User: How does this 68-residue minibinder sit on its target, a DUF2513 domain-containing protein from Brucella?

Target: MKLEIDLMRDLLLHIEESASDPISSLTDIVIPSWSKEQIDYHVLQAQEAGFLQAHIDTMPMPEDPMRIEVHYEVMRLTFAGHEFLSAIRQPKHWKVIKSGAKGLGLASLSAIGSFAQAYAKSQIEKHFGVQI

Starting design: MLTEEELFYYANYYFDDKQYEELPAGRLISREERERLAREVVRRSRGARTRSEVIRVGRRIFRRYLAR

Predicted structure:
């Protein structure tokens, strides 16, 4: 299953908006543009990237052991998750970041995150005439 | 809603699968103990609509079992 960076952004935004209290957790996340399988894969990827505080169980499907079920409880974004999201939050910036990442051949969340941070810094410097 | 038979089946399936990840080979859960844990899952997961709800209850019960 391929990593979809738009899904990752939608997922992190959804978790941020829905995580209103430290005791509650998110399960069975639905985002209309994406399939359950795609969402489940991205929850796994986000946790592996260090973006989520979550409990995740994977197990073979009883009906088809060649397929994997994913069962999760997502409590919140981690500090790293918030930092990554902050860099890609604004739609106009995200459009530029996606295009630049594609043109540079960036394929990992880490590389895309680093590029997004550099872009955000350049926009601050351009707007205020200050080198950061 | 899931039936009690489905709840019991999924709970047993979960425990049978997860014990190999969490316990050494000489410490695997007996069938009797697994079914006891599964009955507790059934009691706590009545009204569940999805397999994931059952699995989440199973995970909590299993973690408590492991902590003993």
């Amino acid at each position: 299953m391929k990593l979809e960076i738009d899904l990752m952004r939608d997922l992190l935004l959804h978790i941020e908006e829905s995580a209103s209290d430290p005791i509650s957790s998110l399960t069975d996340i639905v985002i209309p543009s994406w399939s359950k399988e795609q969402i489940d894969y991205h929850v796994l990827q986000a946790q592996e990237a260090g973006f989520l505080q979550a409990h995740i169980d994977t197990m073979p499907m009883p009906e088809d052991p060649m397929r994997i079920e994913v069962h999760y409880e997502v409590m919140r974004l981690t500090f790293a998750g918030h930092e990554f999201l902050s860099a890609i939050r604004q739609p106009k910036h995200w459009k530029v970041i996606k295009s630049g990442a594609k043109g540079l051949g960036l394929a990992s969340l880490s590389a895309i995150g680093s590029f997004a941070q550099a872009y955000a810094k350049s926009q601050i410097e351009k707007h205020f005439g200050v080198q950061i | 809603m899931l039936t009690e038979e489905e709840l019991f089946y999924y709970a047993n399936y979960y425990f049978d699968d997860k014990q190999y990840e969490e316990l050494p080979a000489g410490r695997l859960i007996s069938r009797e103990e697994r079914e006891r844990l599964a009955r507790e899952v059934v009691r706590r997961s009545r009204g569940a609509r999805t397999r994931s709800e059952v699995i989440r209850v199973g995970r909590r019960i299993f973690r408590r079992y492991l902590a003993r």

Advisor: It lays two helices against the target's strands and adjoining loops. Helix 1 sets Tyr9, Tyr13, Tyr14, Asp17 and Lys18 along the target's Asp57 to Pro62 stretch. Helix 3 brings Ser52 and Ile55 to target His71, while its arginines pair with target Asp28, Glu63, Glu69 and Glu73.

All structures and outcomes here are computed, not measured. Each round is compared with the baseline, the best design so far.

User: What does Tyr10Phe do in helix 1?

Advisor: It is predicted to be damaging. Binder Tyr10 has no consistent partner on the target, yet without its hydroxyl the binder cannot be placed reliably. The starting contacts do not explain this.

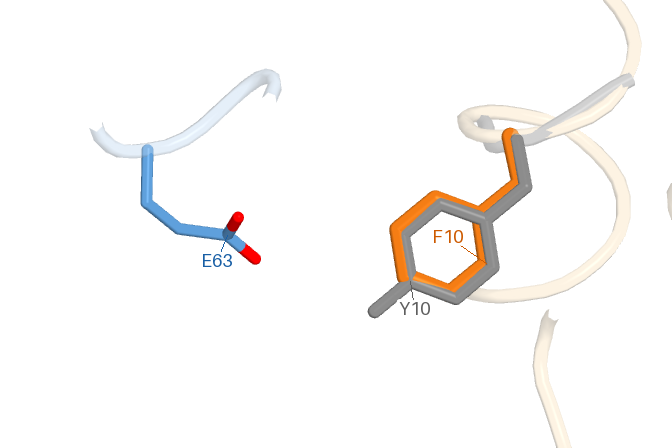
Tyr10Phe is overlaid on the earlier pose near target Glu63, with the old side chain gray, the new one orange and target residues blue. Only one of the repeated predictions is pictured each time, with dashes for its possible hydrogen bonds; the discussion ignores those that don't recur across predictions.

User: And Ile55Tyr, in helix 3?

Advisor: It ranks worse. Ile55 rests against target His71, and the tyrosine variant has no dependable bound arrangement. A large aromatic ring may be too bulky here.

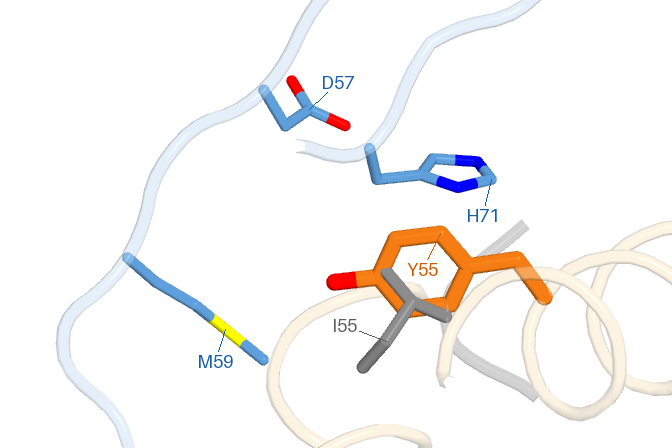
Ile55Tyr is shown with target Asp57, Met59 and His71.

User: How does Lys18Leu/Arg51Leu fare?

Advisor: Predicted affinity is lower. Lys18 forms a salt bridge with target Asp57, while Arg51 pairs with target Glu63 and Glu69 and touches Pro62 and His71. Leucine cannot replace those charges, which plausibly explains why the binder's placement becomes uncertain, though neither mutation is isolated.

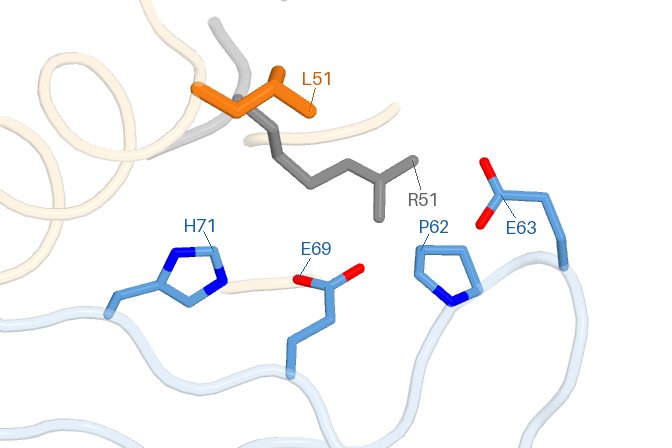
Arg51Leu is overlaid on the earlier pose with target Pro62, Glu63, Glu69 and His71.

User: What about Thr50Leu, in the loop before helix 3?

Advisor: This ranks worse. Thr50 only grazes target Asp28, and with leucine no convincing complex emerges. A larger, nonpolar side chain may be a poor neighbor for that carboxylate.

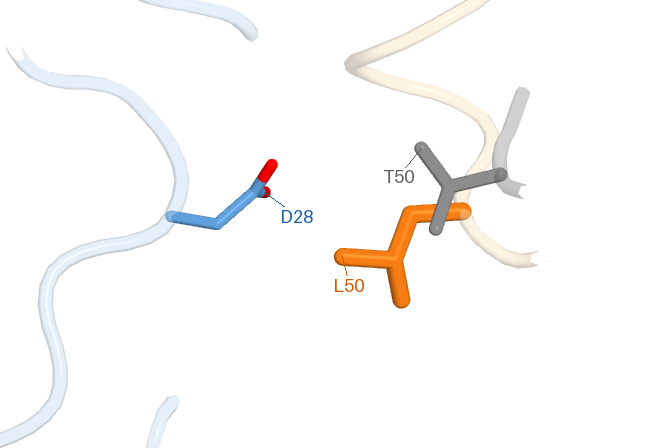
Thr50Leu is shown with target Asp28.

User: What happens with Tyr14Asn in helix 1?

Advisor: It is predicted to be damaging. Tyr14 lies against target Asp57 and Met59, whereas the variant has no well-defined placement. Short, polar asparagine probably cannot cover the methionine as a ring does.

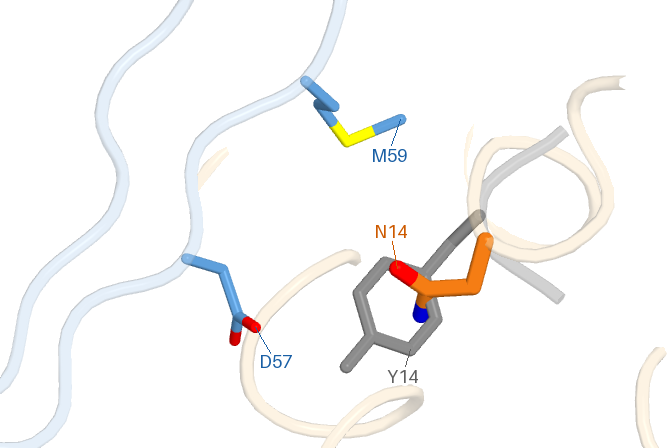
Tyr14Asn is overlaid on the earlier pose with target Asp57 and Met59.

User: And Ser52Tyr, near the start of helix 3?

Advisor: Predicted affinity is lower. Ser52 hydrogen-bonds to target His71. Tyrosine also has a hydroxyl, but holds it much farther out on a bulky ring, which may be why the bound arrangement becomes doubtful.

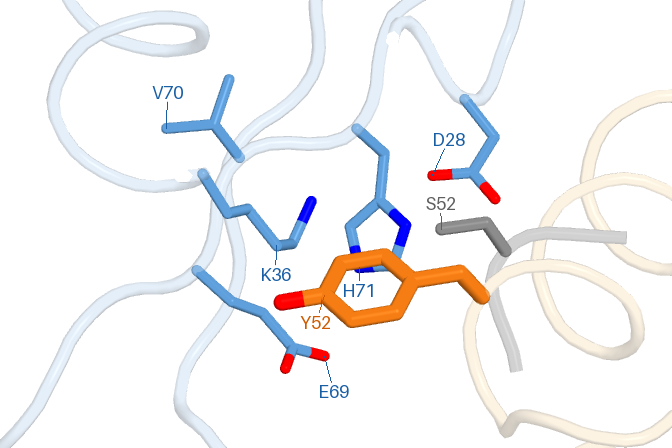
Ser52Tyr is shown with target Asp28, Lys36, Glu69, Val70 and His71.

User: How does Tyr13Phe/Arg60Ser compare?

Advisor: It ranks worse. Tyr13 covers target Met59 and Pro62 and hydrogen-bonds to the backbone of Pro60, while binder Arg60, in helix 3, pairs with target Glu73. The variant lacks both the hydroxyl and the charge and cannot be positioned with confidence. Either loss could be responsible.

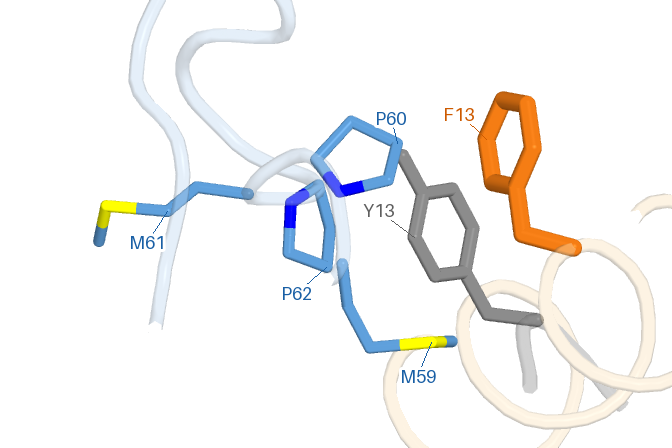
Tyr13Phe is shown with target Met59, Pro60, Met61 and Pro62.

User: What about Tyr10Leu/Arg59Thr?

Advisor: The pair is predicted to be damaging. Tyr10 has no lasting contact, but Arg59 in helix 3 leans on target His55 and forms a salt bridge with Glu73. Threonine lacks that reach and charge, and the variant's placement is unclear. Since changing Tyr10 alone also ranks worse, the blame may be shared.

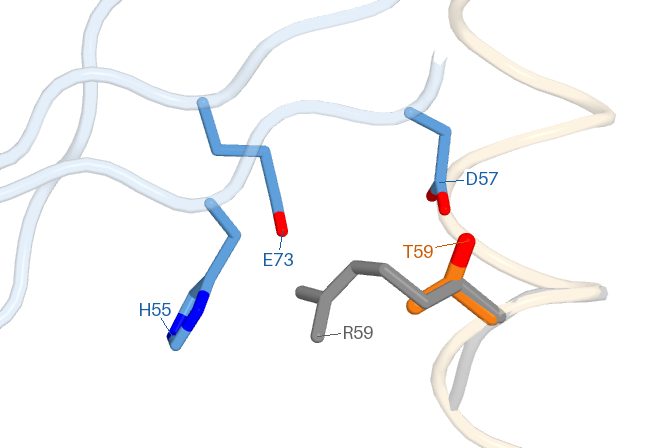
Arg59Thr is overlaid on the earlier pose with target His55, Asp57 and Glu73.

User: And Asp17Glu/Arg59Glu?

Advisor: Predicted affinity is lower, so the starting design remains the baseline. One mutation lengthens the acid touching target Met59, and the other reverses the charge facing target Glu73. No reliable complex results. Repulsion from Glu73 is a reasonable explanation, although the two effects cannot be separated.

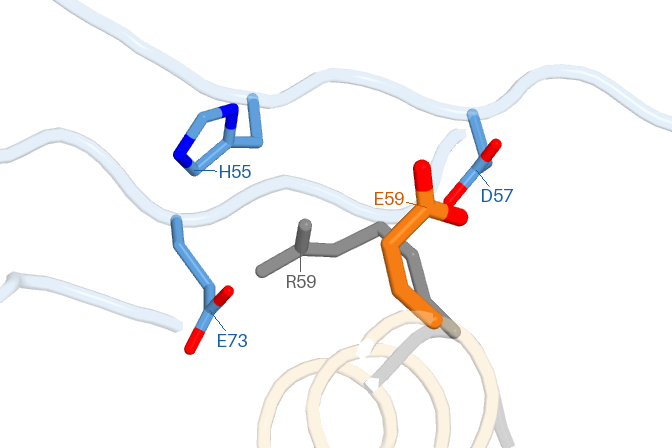
Arg59Glu is overlaid on the earlier pose with target His55, Asp57 and Glu73.

User: What does Asp17Trp do in helix 1?

Advisor: It is predicted to be advantageous and becomes the baseline. Aspartate touches only target Met59, while tryptophan spreads over Met59 and Pro60. Its broad ring probably suits this nonpolar patch better than a charge does.

Nearby, binder Tyr13 gains packing against target Pro60, and binder Tyr14 gains a hydrogen bond to target Asp57. Binder Lys18 loses its hydrogen bond to the backbone of target Thr58.

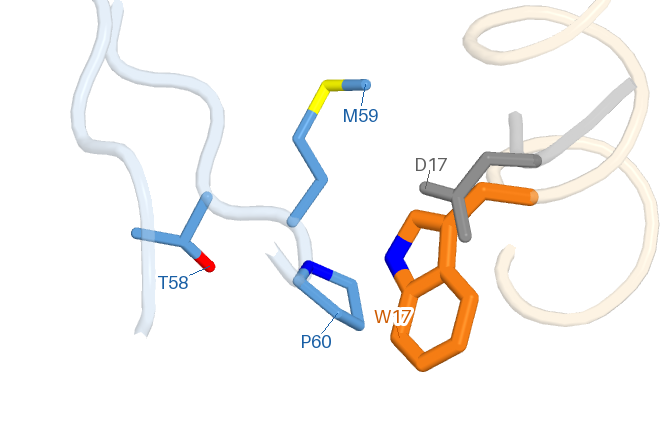
Asp17Trp is shown with target Thr58, Met59 and Pro60.

User: How does Ser52Leu fare on that baseline?

Advisor: It ranks far worse. Leucine cannot make serine's hydrogen bond to target His71, and the binder no longer has a clear position. Lost polarity and added bulk may both contribute.

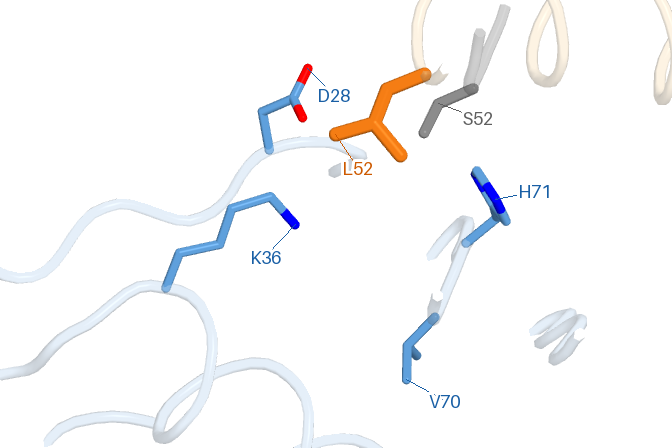
Ser52Leu is shown with target Asp28, Lys36, Val70 and His71.

User: What about Tyr9Phe/Arg51Asp?

Advisor: Predicted affinity is far lower. Tyr9 rests on target Pro62, which phenylalanine could in principle still do. Aspartate, however, puts a negative charge where Arg51 pairs with target Glu63 and Glu69. That reversal seems the likelier cause, but the mutations come together and give no trustworthy complex to inspect.

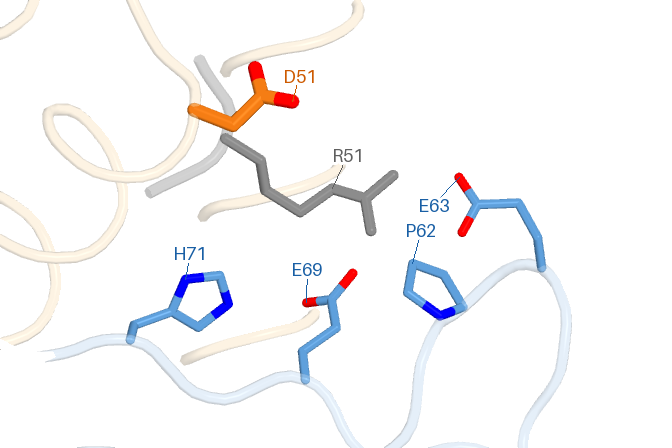
Arg51Asp is overlaid on the earlier pose with target Pro62, Glu63, Glu69 and His71.

User: And Ser52Gln?

Advisor: It is predicted to be severely damaging. Glutamine can form hydrogen bonds, yet substituting it for the serine beside target His71 leaves the binding mode unresolved. Aromatic, aliphatic and polar replacements all rank worse and all are larger, suggesting that space is tight here.

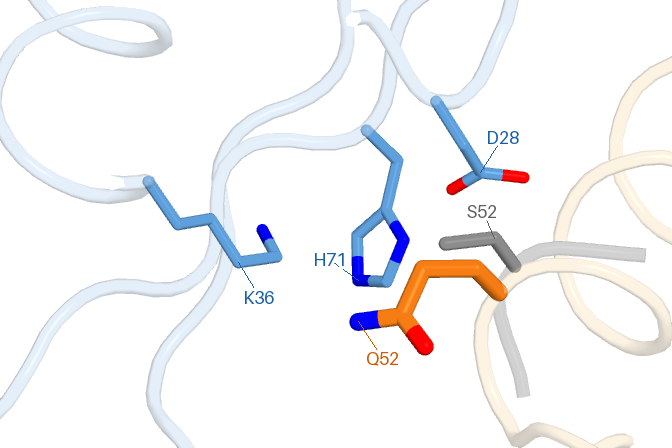
Ser52Gln is shown with target Asp28, Lys36 and His71.

User: What happens with Arg56Ala in helix 3?

Advisor: It ranks far better and is carried forward with Trp17. In the outgoing baseline, Arg56 lies against target Thr27 and Glu73, and alanine keeps only the Glu73 contact. Binder Thr50 now meets target Asp28 through both packing and a hydrogen bond, so removing the long side chain may let the loop settle closer.

The gain comes even though binder Ile55 loses a contact with target Met59, and binder Glu21 approaches the similarly charged target Asp57.

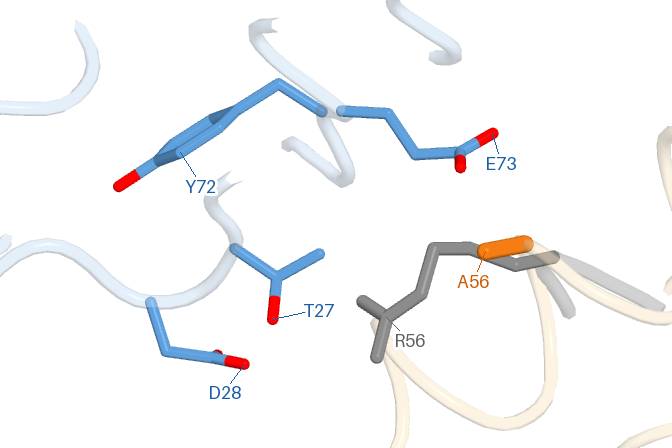
Arg56Ala is shown with target Thr27, Asp28, Tyr72 and Glu73.

User: How does Lys18Tyr compare, in helix 1?

Advisor: Predicted affinity is much lower. Lys18 lies along target Asp57 and forms a salt bridge with it, while the tyrosine variant has no credible placement. Together with the round containing Lys18Leu, this suggests that the positive charge matters.

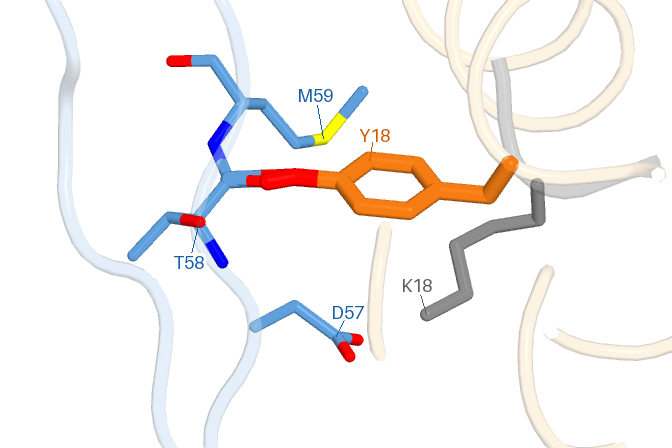
Lys18Tyr is shown with target Asp57, Thr58 and Met59.

User: What does Tyr10Phe do on the present baseline?

Advisor: It is predicted to be tolerated, ranking about the same, and is not kept. Tyr10 only brushes target Pro62 and Glu63, and phenylalanine makes no persistent contact. Elsewhere, binder Arg63 comes to rest against target His55. The same mutation ranks worse in the starting design, so its effect appears to depend on the surrounding interface.

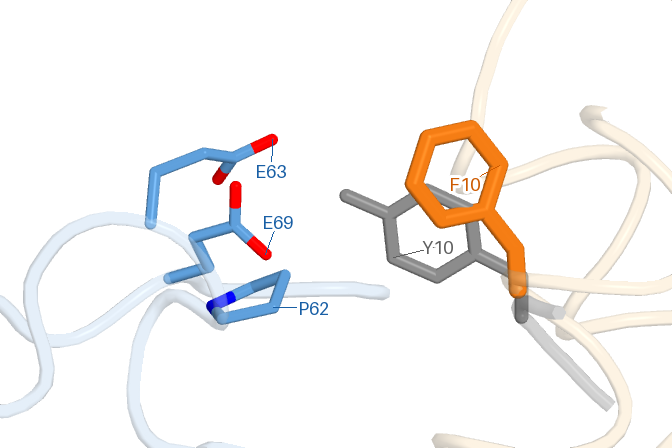
Tyr10Phe is shown with target Pro62, Glu63 and Glu69.

User: And Tyr20His/Ile55Val?

Advisor: The pair ranks better and becomes the baseline. Neither tyrosine nor histidine at position 20, in helix 1, engages the target consistently. Val55 keeps isoleucine's packing against target His71, and binder Tyr10 gains hydrogen bonds to target Glu69 and His71. The smaller valine may allow a closer fit, consistent with the result for Ile55Tyr, but neither mutation can be credited alone.

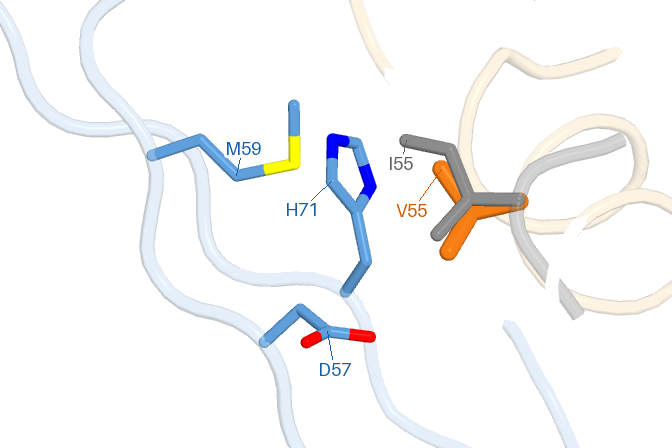
Ile55Val is shown with target Asp57, Met59 and His71.

User: Which design is best overall?

Advisor: The one carrying Asp17Trp/Tyr20His/Ile55Val/Arg56Ala. It ranks far better than the start, and its interface is predicted with confidence.

Final design: MLTEEELFYYANYYFDWKQHEELPAGRLISREERERLAREVVRRSRGARTRSEVVAVGRRIFRRYLAR

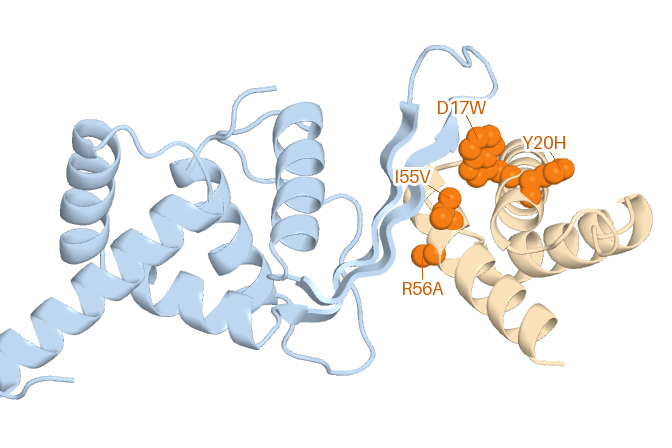
The whole final complex is shown with the target pale blue, the binder pale orange and side chains that differ from the start as orange spheres.

User: What does this target want from a binder?

Advisor: The predictions favor aromatic side chains over the target's Met59, Pro60 and Pro62, supplied by binder Tyr9, Tyr10, Tyr13, Tyr14 and Trp17. Single mutations support this most directly at positions 14 and 17. Tyrosine also offers hydrogen bonds, from Tyr13 to the backbone of target Pro60 and from Tyr10 to target Glu69 and His71.

Around that patch, they favor positive charges matched to the target's acids: binder Lys18 with Asp57, Arg51 with Glu63 and Glu69, Arg59 with Asp57 and Glu73, and Arg60 with Glu73. These three arginines change only in paired mutations, so their individual importance is less certain.

Along helix 3, they also favor compact side chains: Ser52 and Val55 against target His71, and Ala56 against target Glu73. Position 56 shows that an arginine near acidic residues is not always an asset. In the preceding loop, polar Thr50 suits target Asp28.

The changes to avoid, according to the predictions, are added bulk at binder positions 52 and 55, leucine at 50, a short polar residue at 14, and removing or reversing the charges that form the final salt bridges.